The surface this binder covers on SH3 domain-binding glutamic acid-rich-like protein is formed by two loops and the helices beside them. It mixes positively charged side chains with hydrophobic ones and exposed backbone.

The target sequence is: MMLVYFHLRSREHFSLIKKKQQDVVRFLEANKIEFEEVDITMSEEQRQWMYKNIPPEKKPAQGNPLPPQIFNGDRYCGDYDSFFEAKESNTVYSFLGLKPRLASKVGKS

The starting binder, an antibody Fv, is: VH: QVQLVQSGAEVKKPGASVKVSCKAFGYIFSEYPMHWVRQAPGQGLEWVGWISDDGFYTRYAQKFQGRVTMTRDTSISTAYMELSRLRSDDTAVYYCARLNSDLGDGFDSWGQGTMVTVSS VL: DIQMTQSPSSVSASVGDRVTIACQASQYISDYLNWYQQRPGKAPQLLIYAASNLASGVPSRFSGSGSGTDFTLTINSLQPEDFATYYCQQLDVNSFTFGGGTKLEIK

Modelled complex:
């Protein structure tokens, strides 16, 4: 079973990042996509795992990758910007590595 | 209550580096990101970059990438900005500013500014 | 990077006047825009956050409006202490870009 993981910071002090994290959660819940939240502020092990498991070519040009970060098992799906692009192009299920909904549109909340 | 106190004015030659300090008082330093903003004489505000509350994240304006490094030392509640390969158009007042997420990610407290003069 | 165009670059006005300052983003930024006031020789001060909310201690003669790409700062009944430079700022974690500023001068 493949499970969507979503790395976030519960003690995020930028309202901008808080809103992006919430947008991912709200979308996954509204579409009944099963997921687990991984709070990297509470686990150095999980933060290091996230950093090691983002492909080098997907890491930002400067600095460490910002939350949220989305995985399906060990497969890196993307950051918020790539998630947003997948929503805009109706490719969210492919982005998440899930079977597409052949008879329905990806919903928005 | 909240106060940001910066290091003193610097005079540098082109090609040198400068490191400006910003010491925080009156709040829990390790819980807030720090921003740096500069202002050339007679000109507007220019955002330089930020460092996260724990120092793990930094972001710099594109024109400063490769020349600026932001660090912080929580044990002395102090943030730093180092700018290398200085040129005359880096002459400016450099401010540190605290971001407050409860105020729309606004900069609600500013240091007094540090004048950096680059002249040959 | 998002570019912020602020207009006018300067304005002359009298005490008691109403002044409107405009700020335009090069792309949609929702309400992620703040306004700052800078008096000569001083550090800037936060004036308005999230496009329309007054910061603590800011007089009610100041107001902000707008969303998306077009924003305004309005000062009703100018006071002598309002003669300063005003900056808008867009908010993005990769770029906290300021507008070019509007200098408000006494006529």
């Amino acid at each position: 079973m493949m499970l969507v993981y979503f790395h976030l910071r519960s003690r995020e002090h930028f309202s901008l990042i808080k809103k992006k994290q919430q947008d991912v959660v709200r979308f996954l819940e509204a579409n009944k996509i099963e997921f687990e939240e991984v709070d990297i502020t509470m686990s150095e092990e999980q933060r290091q795992w996230m950093y090691k498991n983002i492909p080098p070519e997907k890491k930002p040009a400067q600095g460490n990758p910002l939350p949220p970060q989305i995985f399906n098992g060990d497969r890196y799906c993307g950051d918020y910007d790539s998630f947003f692009e997948a929503k805009e192009s109706n490719t969210v299920y492919s982005f998440l590595g899930l079977k597409p909904r052949l008879a329905s549109k990806v919903g928005k909340s | 209550q909240v106060q940001l106190v910066q290091s003193g004015a610097e005079v540098k030659k082109p090609g040198a580096s400068v490191k400006v300090s910003c010491k925080a008082f009156g709040y829990i330093f390790s819980e807030y990101p720090m921003h740096w903003v500069r202002q050339a004489p007679g000109q507007g505000l220019e955002w330089v970059g930020w460092i996260s509350d724990d120092g793990f994240y930094t972001r710099y304006a594109q024109k400063f990438q490769g020349r600026v490094t932001m660090t912080r030392d929580t044990s002395i509640s102090t943030a730093y900005m180092e700018l290398s390969r200085l040129r005359s158009d880096d002459t400016a007042v450099y401010y540190c500013a605290r971001l407050n997420s409860d105020l729309g990610d606004g900069f609600d407290s500013w240091g007094q500014g540090t004048m950096v003069t680059v002249s040959s | 990077d998002i570019q912020m165009t602020q207009s006018p670059s300067s304005v002359s006005a009298s005490v008691g006047d109403r002044v409107t300052i405009a700020c335009q983003a090069s792309q949609y930024i929702s309400d992620y825009l703040n306004w700052y006031q800078q008096r000569p020789g001083k550090a800037p001060q936060l004036l308005i956050y999230a496009a329309s909310n007054l910061a603590s201690g800011v007089p009610s003669r100041f107001s902000g409006s707008g969303s998306g790409t077009d924003f305004t700062l309005t000062i009703n009944s100018l006071q002598p202490e309002d003669f300063a430079t005003y900056y808008c700022q867009q908010l993005d974690v990769n770029s906290f870009t300021f507008g070019g500023g509007t200098k408000l001068e006494i006529k």

Binder residues are marked HC (heavy chain) or LC (light chain), unmarked residues belong to the target, and numbering is sequential along each chain. Every structure and outcome here comes from computer prediction, with nothing measured in a lab. Each mutant is built on and compared with the working design, the best one so far.

Suppose I introduce LC Asp92→Glu. What happens to binding?

Result: Predicted binding drops sharply. LC Asp92, in CDR-L3, only grazes Leu16 and Lys20, yet with glutamate the complex cannot be modelled reliably. The edit keeps the charge and adds one methylene, and those faint contacts do not explain so large a loss.

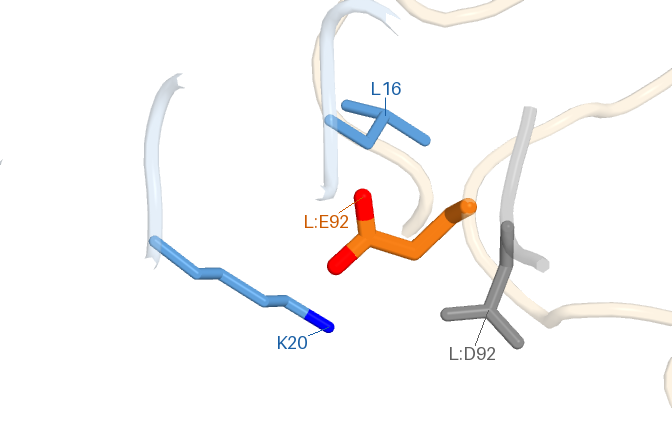
LC Asp92→Glu near Leu16 and Lys20, with the old side chain gray, the new one orange and target residues blue. Dashes in these pictures mark polar contacts in a single prediction; the discussion ignores those that don't recur across predictions.

Should I prioritize HC Tyr57→Asn when choosing which binders to make?

Result: Yes; predicted binding rises, and this becomes the working design. The CDR-H2 tyrosine lies against Arg9 and the stretch from Asn64 to Pro67. Asparagine contacts just Asn64, but hydrogen-bonds to its backbone. A compact polar group may suit this loop better than a broad ring.

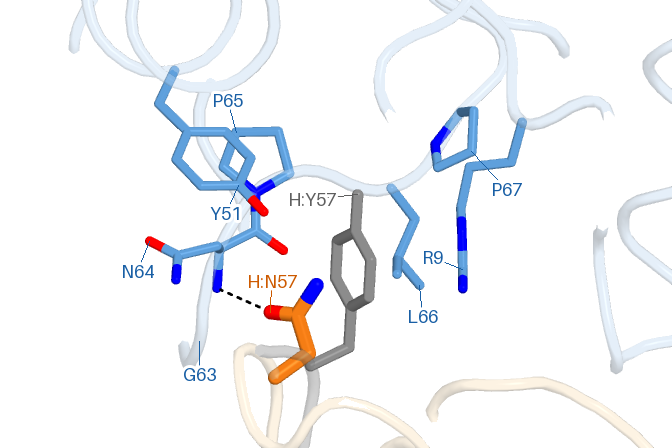
HC Tyr57→Asn with Arg9 and the target loop from Gly63 to Pro67.

Does HC Ser52→Asp improve binding to the target?

Result: Yes, it is predicted to, and the edit is kept. Serine at this CDR-H2 position has no lasting contact, whereas aspartate forms a salt bridge with Arg9. The new charge pair plausibly outweighs the hydrogen bond that HC Ser101 loses to the His13 backbone.

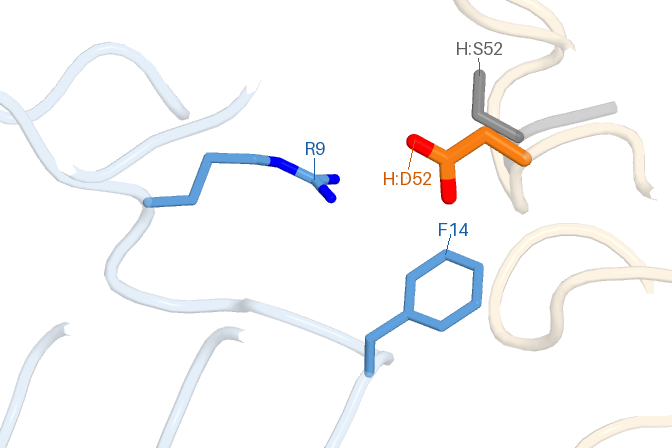
HC Ser52→Asp beside Arg9 and Phe14.

Is the mutant with HC Pro33→Ala, HC Asn57→Phe and HC Asp105→Gly an improvement?

Result: No, it is a large predicted regression. In the working design, HC Pro33 rests on His13 and Phe14, HC Asn57 bonds to the Asn64 backbone, and HC Asp105 hydrogen-bonds to Ser15 and the Leu16 backbone. With all three heavy-chain loops altered, no dependable pose emerges, and no single edit can be blamed.

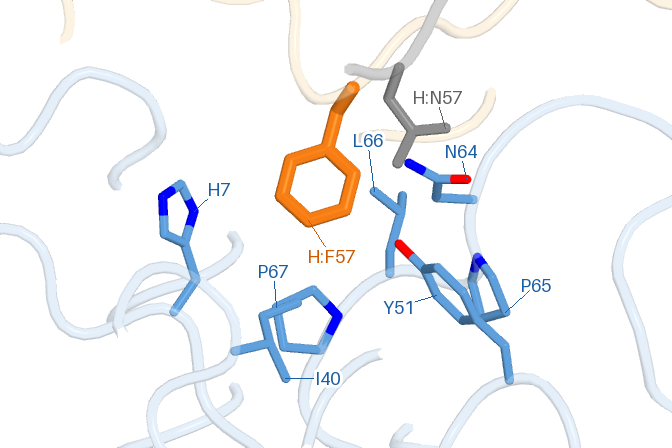
HC Asn57→Phe with Tyr51 and the target loop from Asn64 to Pro67.

What happens to binding if I introduce HC Tyr32→His, HC Gly55→Ser and HC Gly104→Tyr?

Result: Predicted binding increases, and all three are carried forward. These positions previously have little or no contact. Now HC His32 in CDR-H1 brushes His13, HC Ser55 in CDR-H2 meets Arg9, and HC Tyr104 in CDR-H3 lies against Lys19. HC Asp52 and HC Asp54 engage His13, while HC Asp53 releases both His13 and Arg9. The credit belongs to the set.

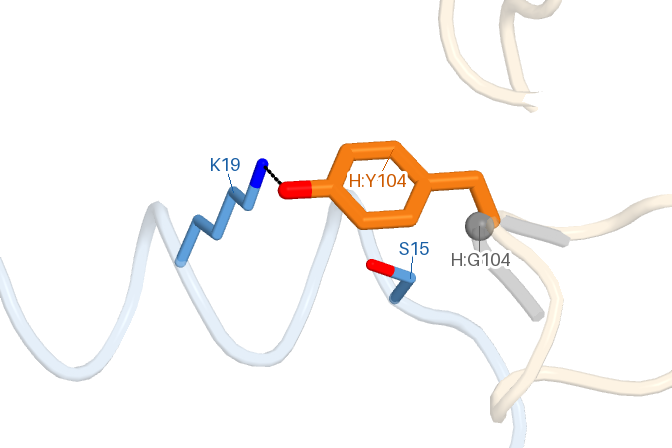
HC Gly104→Tyr beside Ser15 and Lys19.

Should I prioritize a mutant with HC Ser30→Thr, HC Thr58→Glu and LC Ser30→Gly?

Result: No; predicted binding falls. Before and after, HC position 30 skims His13, HC position 58 skims Gln62 and Gly63, and LC position 30 has no stable contact. HC Asn57 even gains contact with Leu66, so the contacts leave the decline unexplained.

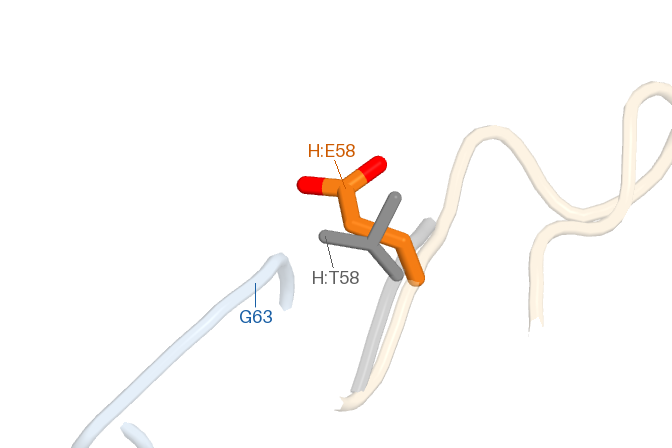
HC Thr58→Glu near Gly63.

Does HC Thr58→Glu alone improve binding?

Result: No, it makes predicted binding worse, so it may account for the previous decline. This CDR-H2 position stays at the fringe of Gln62 and Gly63, while HC Ser55 picks up Leu8 and HC Asn57 picks up Leu66. Again, no contact reveals the cost.

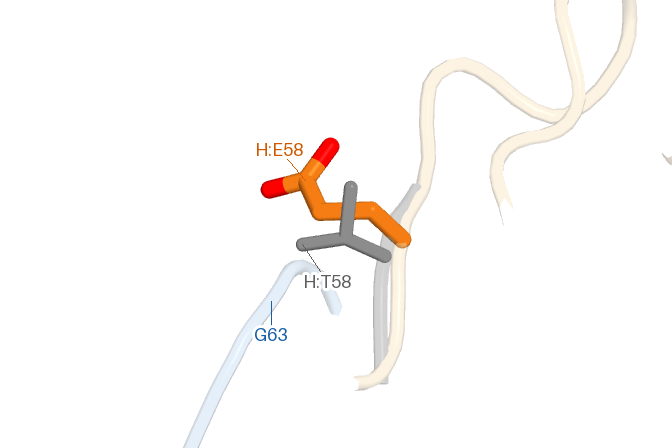
HC Thr58→Glu with Gly63 of the target.

Does HC Pro33→Ala represent an improvement?

Result: No; predicted binding is about the same, and proline stays. Alanine in CDR-H1 keeps the contact with Phe14 but gives up His13. HC Asp52 settles against both, which may compensate.

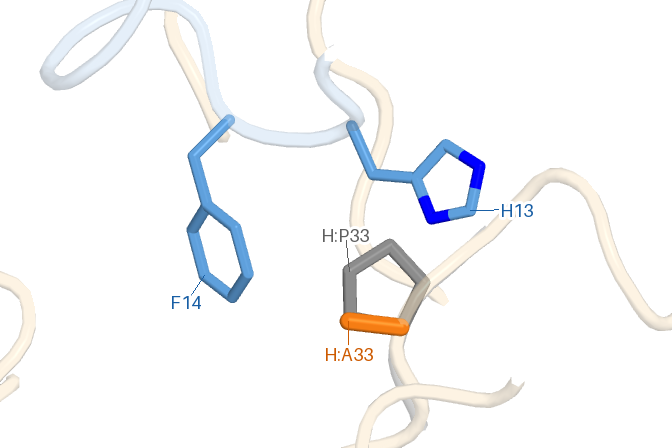
HC Pro33→Ala beside His13 and Phe14.

Suppose I introduce HC Asp53→Ser. What happens to binding?

Result: Predicted binding decreases. Neither side chain holds a consistent contact from this CDR-H2 position. One possibility is that the negative charge helps at a distance, since the target presents Arg9 to this loop.

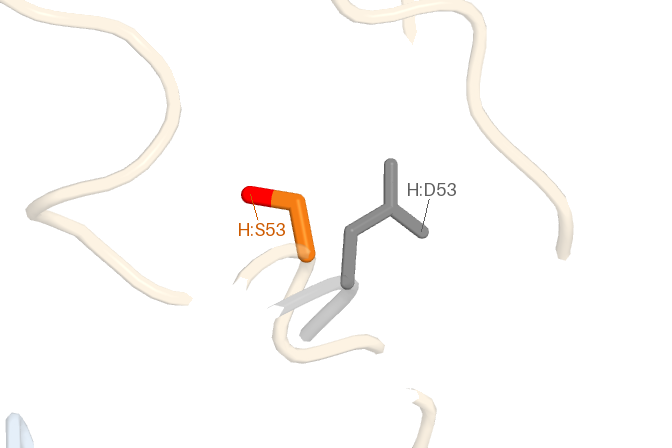
HC Asp53→Ser, with no target residue close enough to draw.

Should I prioritize HC Asn57→Tyr together with HC Ser101→Glu and LC Tyr32→Glu?

Result: No; binding is expected to fall. HC Tyr57 spreads over Arg9, Asn64 and Leu66, bonding to the backbone of Pro65 instead of Asn64. HC Glu101 in CDR-H3 trades contact with Phe14 and Ser15 for a salt bridge to Lys18. LC Glu32 in CDR-L1 pairs with Lys19, which the tyrosine had rested against. New salt bridges thus do not guarantee a better mutant, though the edits' separate effects are unknown.

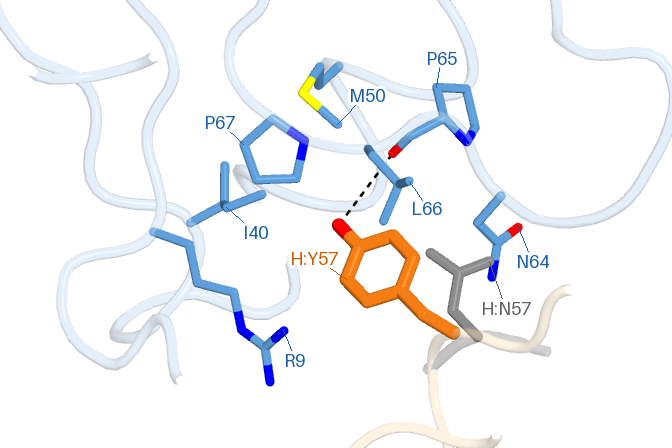
HC Asn57→Tyr with Arg9, Met50 and the target loop from Asn64 to Pro67.

Does combining HC Thr58→Glu, HC Leu99→Gly and HC Gly106→Thr improve binding?

Result: Yes, in the prediction, and all three enter the working design. HC Glu58 only grazes Gly63, HC Gly99 gives up leucine's contact with Phe14, and HC position 106 still has no firm contact. Elsewhere in CDR-H3, HC Asp102 gains a salt bridge to Lys18 and the HC Ser101 backbone bonds to Ser15, while HC Tyr104 leaves Lys19 and HC Asp105 loses its bond to Leu16. Because HC Thr58→Glu is unfavorable alone, the two CDR-H3 edits probably help, perhaps by reshaping their loop.

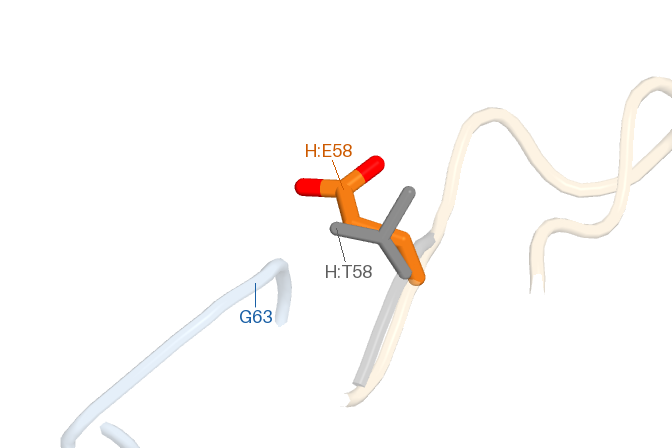
HC Thr58→Glu next to Gly63.

Is the HC Trp50→Phe mutant an improvement?

Result: No, it is a severe predicted regression. Both rings contact Phe14, but with the smaller one HC Asp54 and HC Ser55 lose their hold on Arg9. Tryptophan's bulk may keep CDR-H2 positioned so that these neighbors can reach the target.

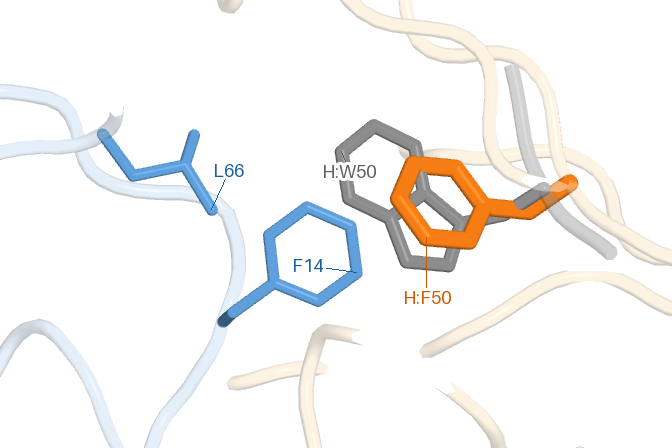
HC Trp50→Phe beside Phe14 and Leu66.

What happens to binding if I introduce HC Asp52→Thr, HC Asn57→Ser and HC Asp105→Tyr?

Result: Predicted binding decreases greatly, and the binder's placement becomes uncertain. The original residues hydrogen-bond to His13, the Asn64 backbone and Ser15, respectively. Disturbing these polar anchors in CDR-H2 and CDR-H3 is a likely cause, but their shares cannot be separated.

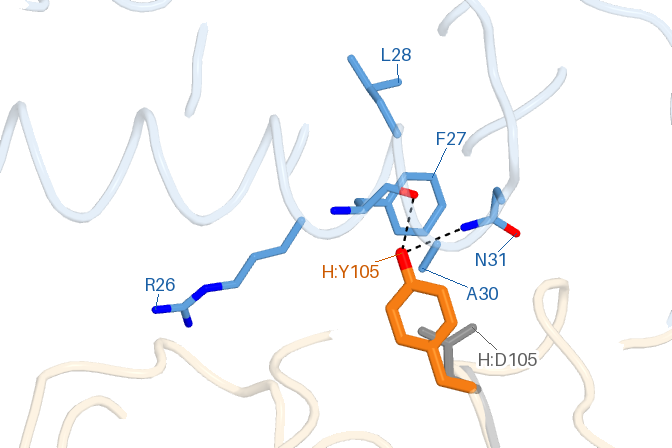
HC Asp105→Tyr, with the old binder laid onto the new pose, near Arg26, Phe27 and Asn31.

Should I prioritize a mutant with HC Trp50→Phe, HC Asp54→Asn and HC Ser101→Asp?

Result: No; predicted binding falls steeply. HC Phe50 still meets Phe14, and HC Asp101 turns a hydrogen bond with Lys18 into a salt bridge. However, neutral HC Asn54 loses the Arg9 salt bridge and the His13 contact, and HC Ser55 also leaves Arg9. HC Trp50→Phe is very costly alone, so the other edits are hard to judge.

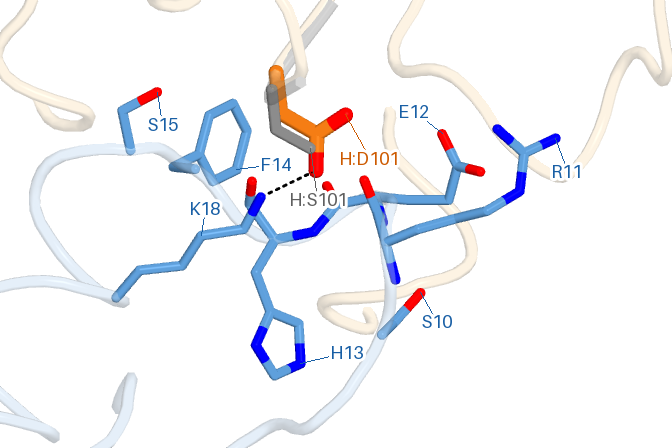
HC Ser101→Asp with His13, Phe14, Ser15 and Lys18.

Do HC Trp50→Leu, HC Phe56→Trp and HC Ser101→Glu together improve binding?

Result: No, they make predicted binding much worse. HC Leu50 retains Phe14, HC Trp56 keeps Arg47 and Asn64 while adding Met50, Tyr51 and Pro65, and HC Glu101 forms a salt bridge with Lys18. Yet HC Glu31 and HC Asp54 lose contacts with His13, and HC Ser55 parts from Arg9. Replacing HC Trp50 is again a suspect, although this mutant does not isolate it.

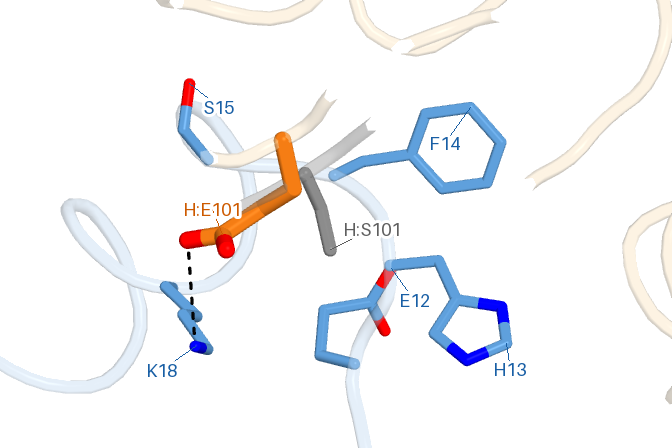
HC Ser101→Glu with Glu12, His13, Phe14, Ser15 and Lys18.

Does HC Asn57→Tyr by itself represent an improvement?

Result: No, the computed regression is large. Tyrosine reaches Arg9, Glu12, Phe14, Leu66 and Pro67 and hydrogen-bonds to Glu12, but the bond to the Asn64 backbone is gone. Arg9 also switches from HC Asp54 and HC Ser55 to HC Asp52 and HC Asp53. The ring touches more of the target, but seems to upset a more favorable polar arrangement.

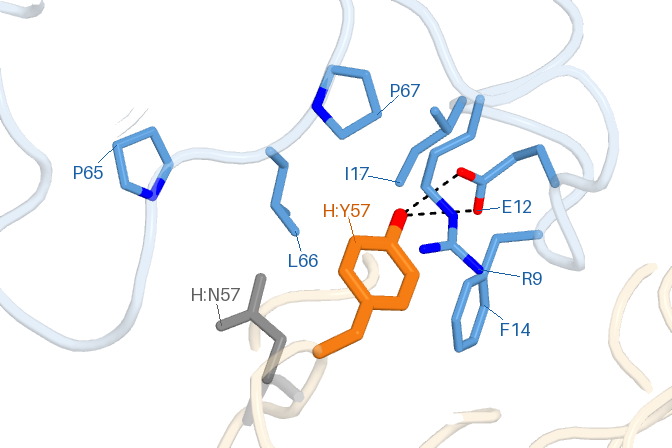
HC Asn57→Tyr with Arg9, Glu12, Phe14, Leu66 and Pro67.

The best design overall is the working design carrying the HC edits Tyr32→His, Ser52→Asp, Gly55→Ser, Tyr57→Asn, Thr58→Glu, Leu99→Gly, Gly104→Tyr and Gly106→Thr, with the LC unchanged. It is predicted to bind far better than the start, and its interface is modelled with confidence.

Its sequence is: VH: QVQLVQSGAEVKKPGASVKVSCKAFGYIFSEHPMHWVRQAPGQGLEWVGWIDDDSFNERYAQKFQGRVTMTRDTSISTAYMELSRLRSDDTAVYYCARGNSDLYDTFDSWGQGTMVTVSS VL: DIQMTQSPSSVSASVGDRVTIACQASQYISDYLNWYQQRPGKAPQLLIYAASNLASGVPSRFSGSGSGTDFTLTINSLQPEDFATYYCQQLDVNSFTFGGGTKLEIK

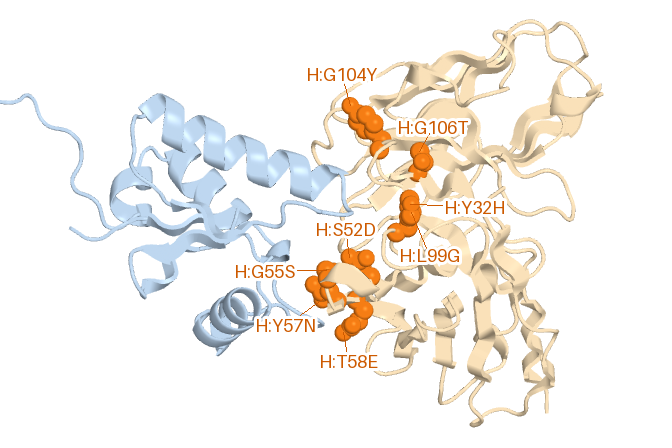
The whole final complex, with the target pale blue, the binder pale orange and side chains that differ from the start as orange spheres.

Against this target, the predictions favor a hydrophobic cradle for Phe14, edged with short acidic and polar side chains. The cradle includes HC Trp50, LC Val93, LC Phe96 and HC Pro33, where alanine is tolerated. Around it, aspartates suit the target's basic and polar groups: HC Asp52 for His13, HC Asp54 for Arg9, HC Asp102 for Lys18 and HC Asp105 for Ser15, although only the first is tested alone. The loop from Gln62 to Leu66 is held largely through backbone hydrogen bonds, from HC Arg59 and from a compact asparagine at HC position 57.

The predictions argue against shrinking HC Trp50, placing an aromatic ring at HC position 57, or adding salt bridges at the expense of existing anchors. They also favor keeping LC Asp92 and HC Asp53, which matter despite having little or no direct contact with the target.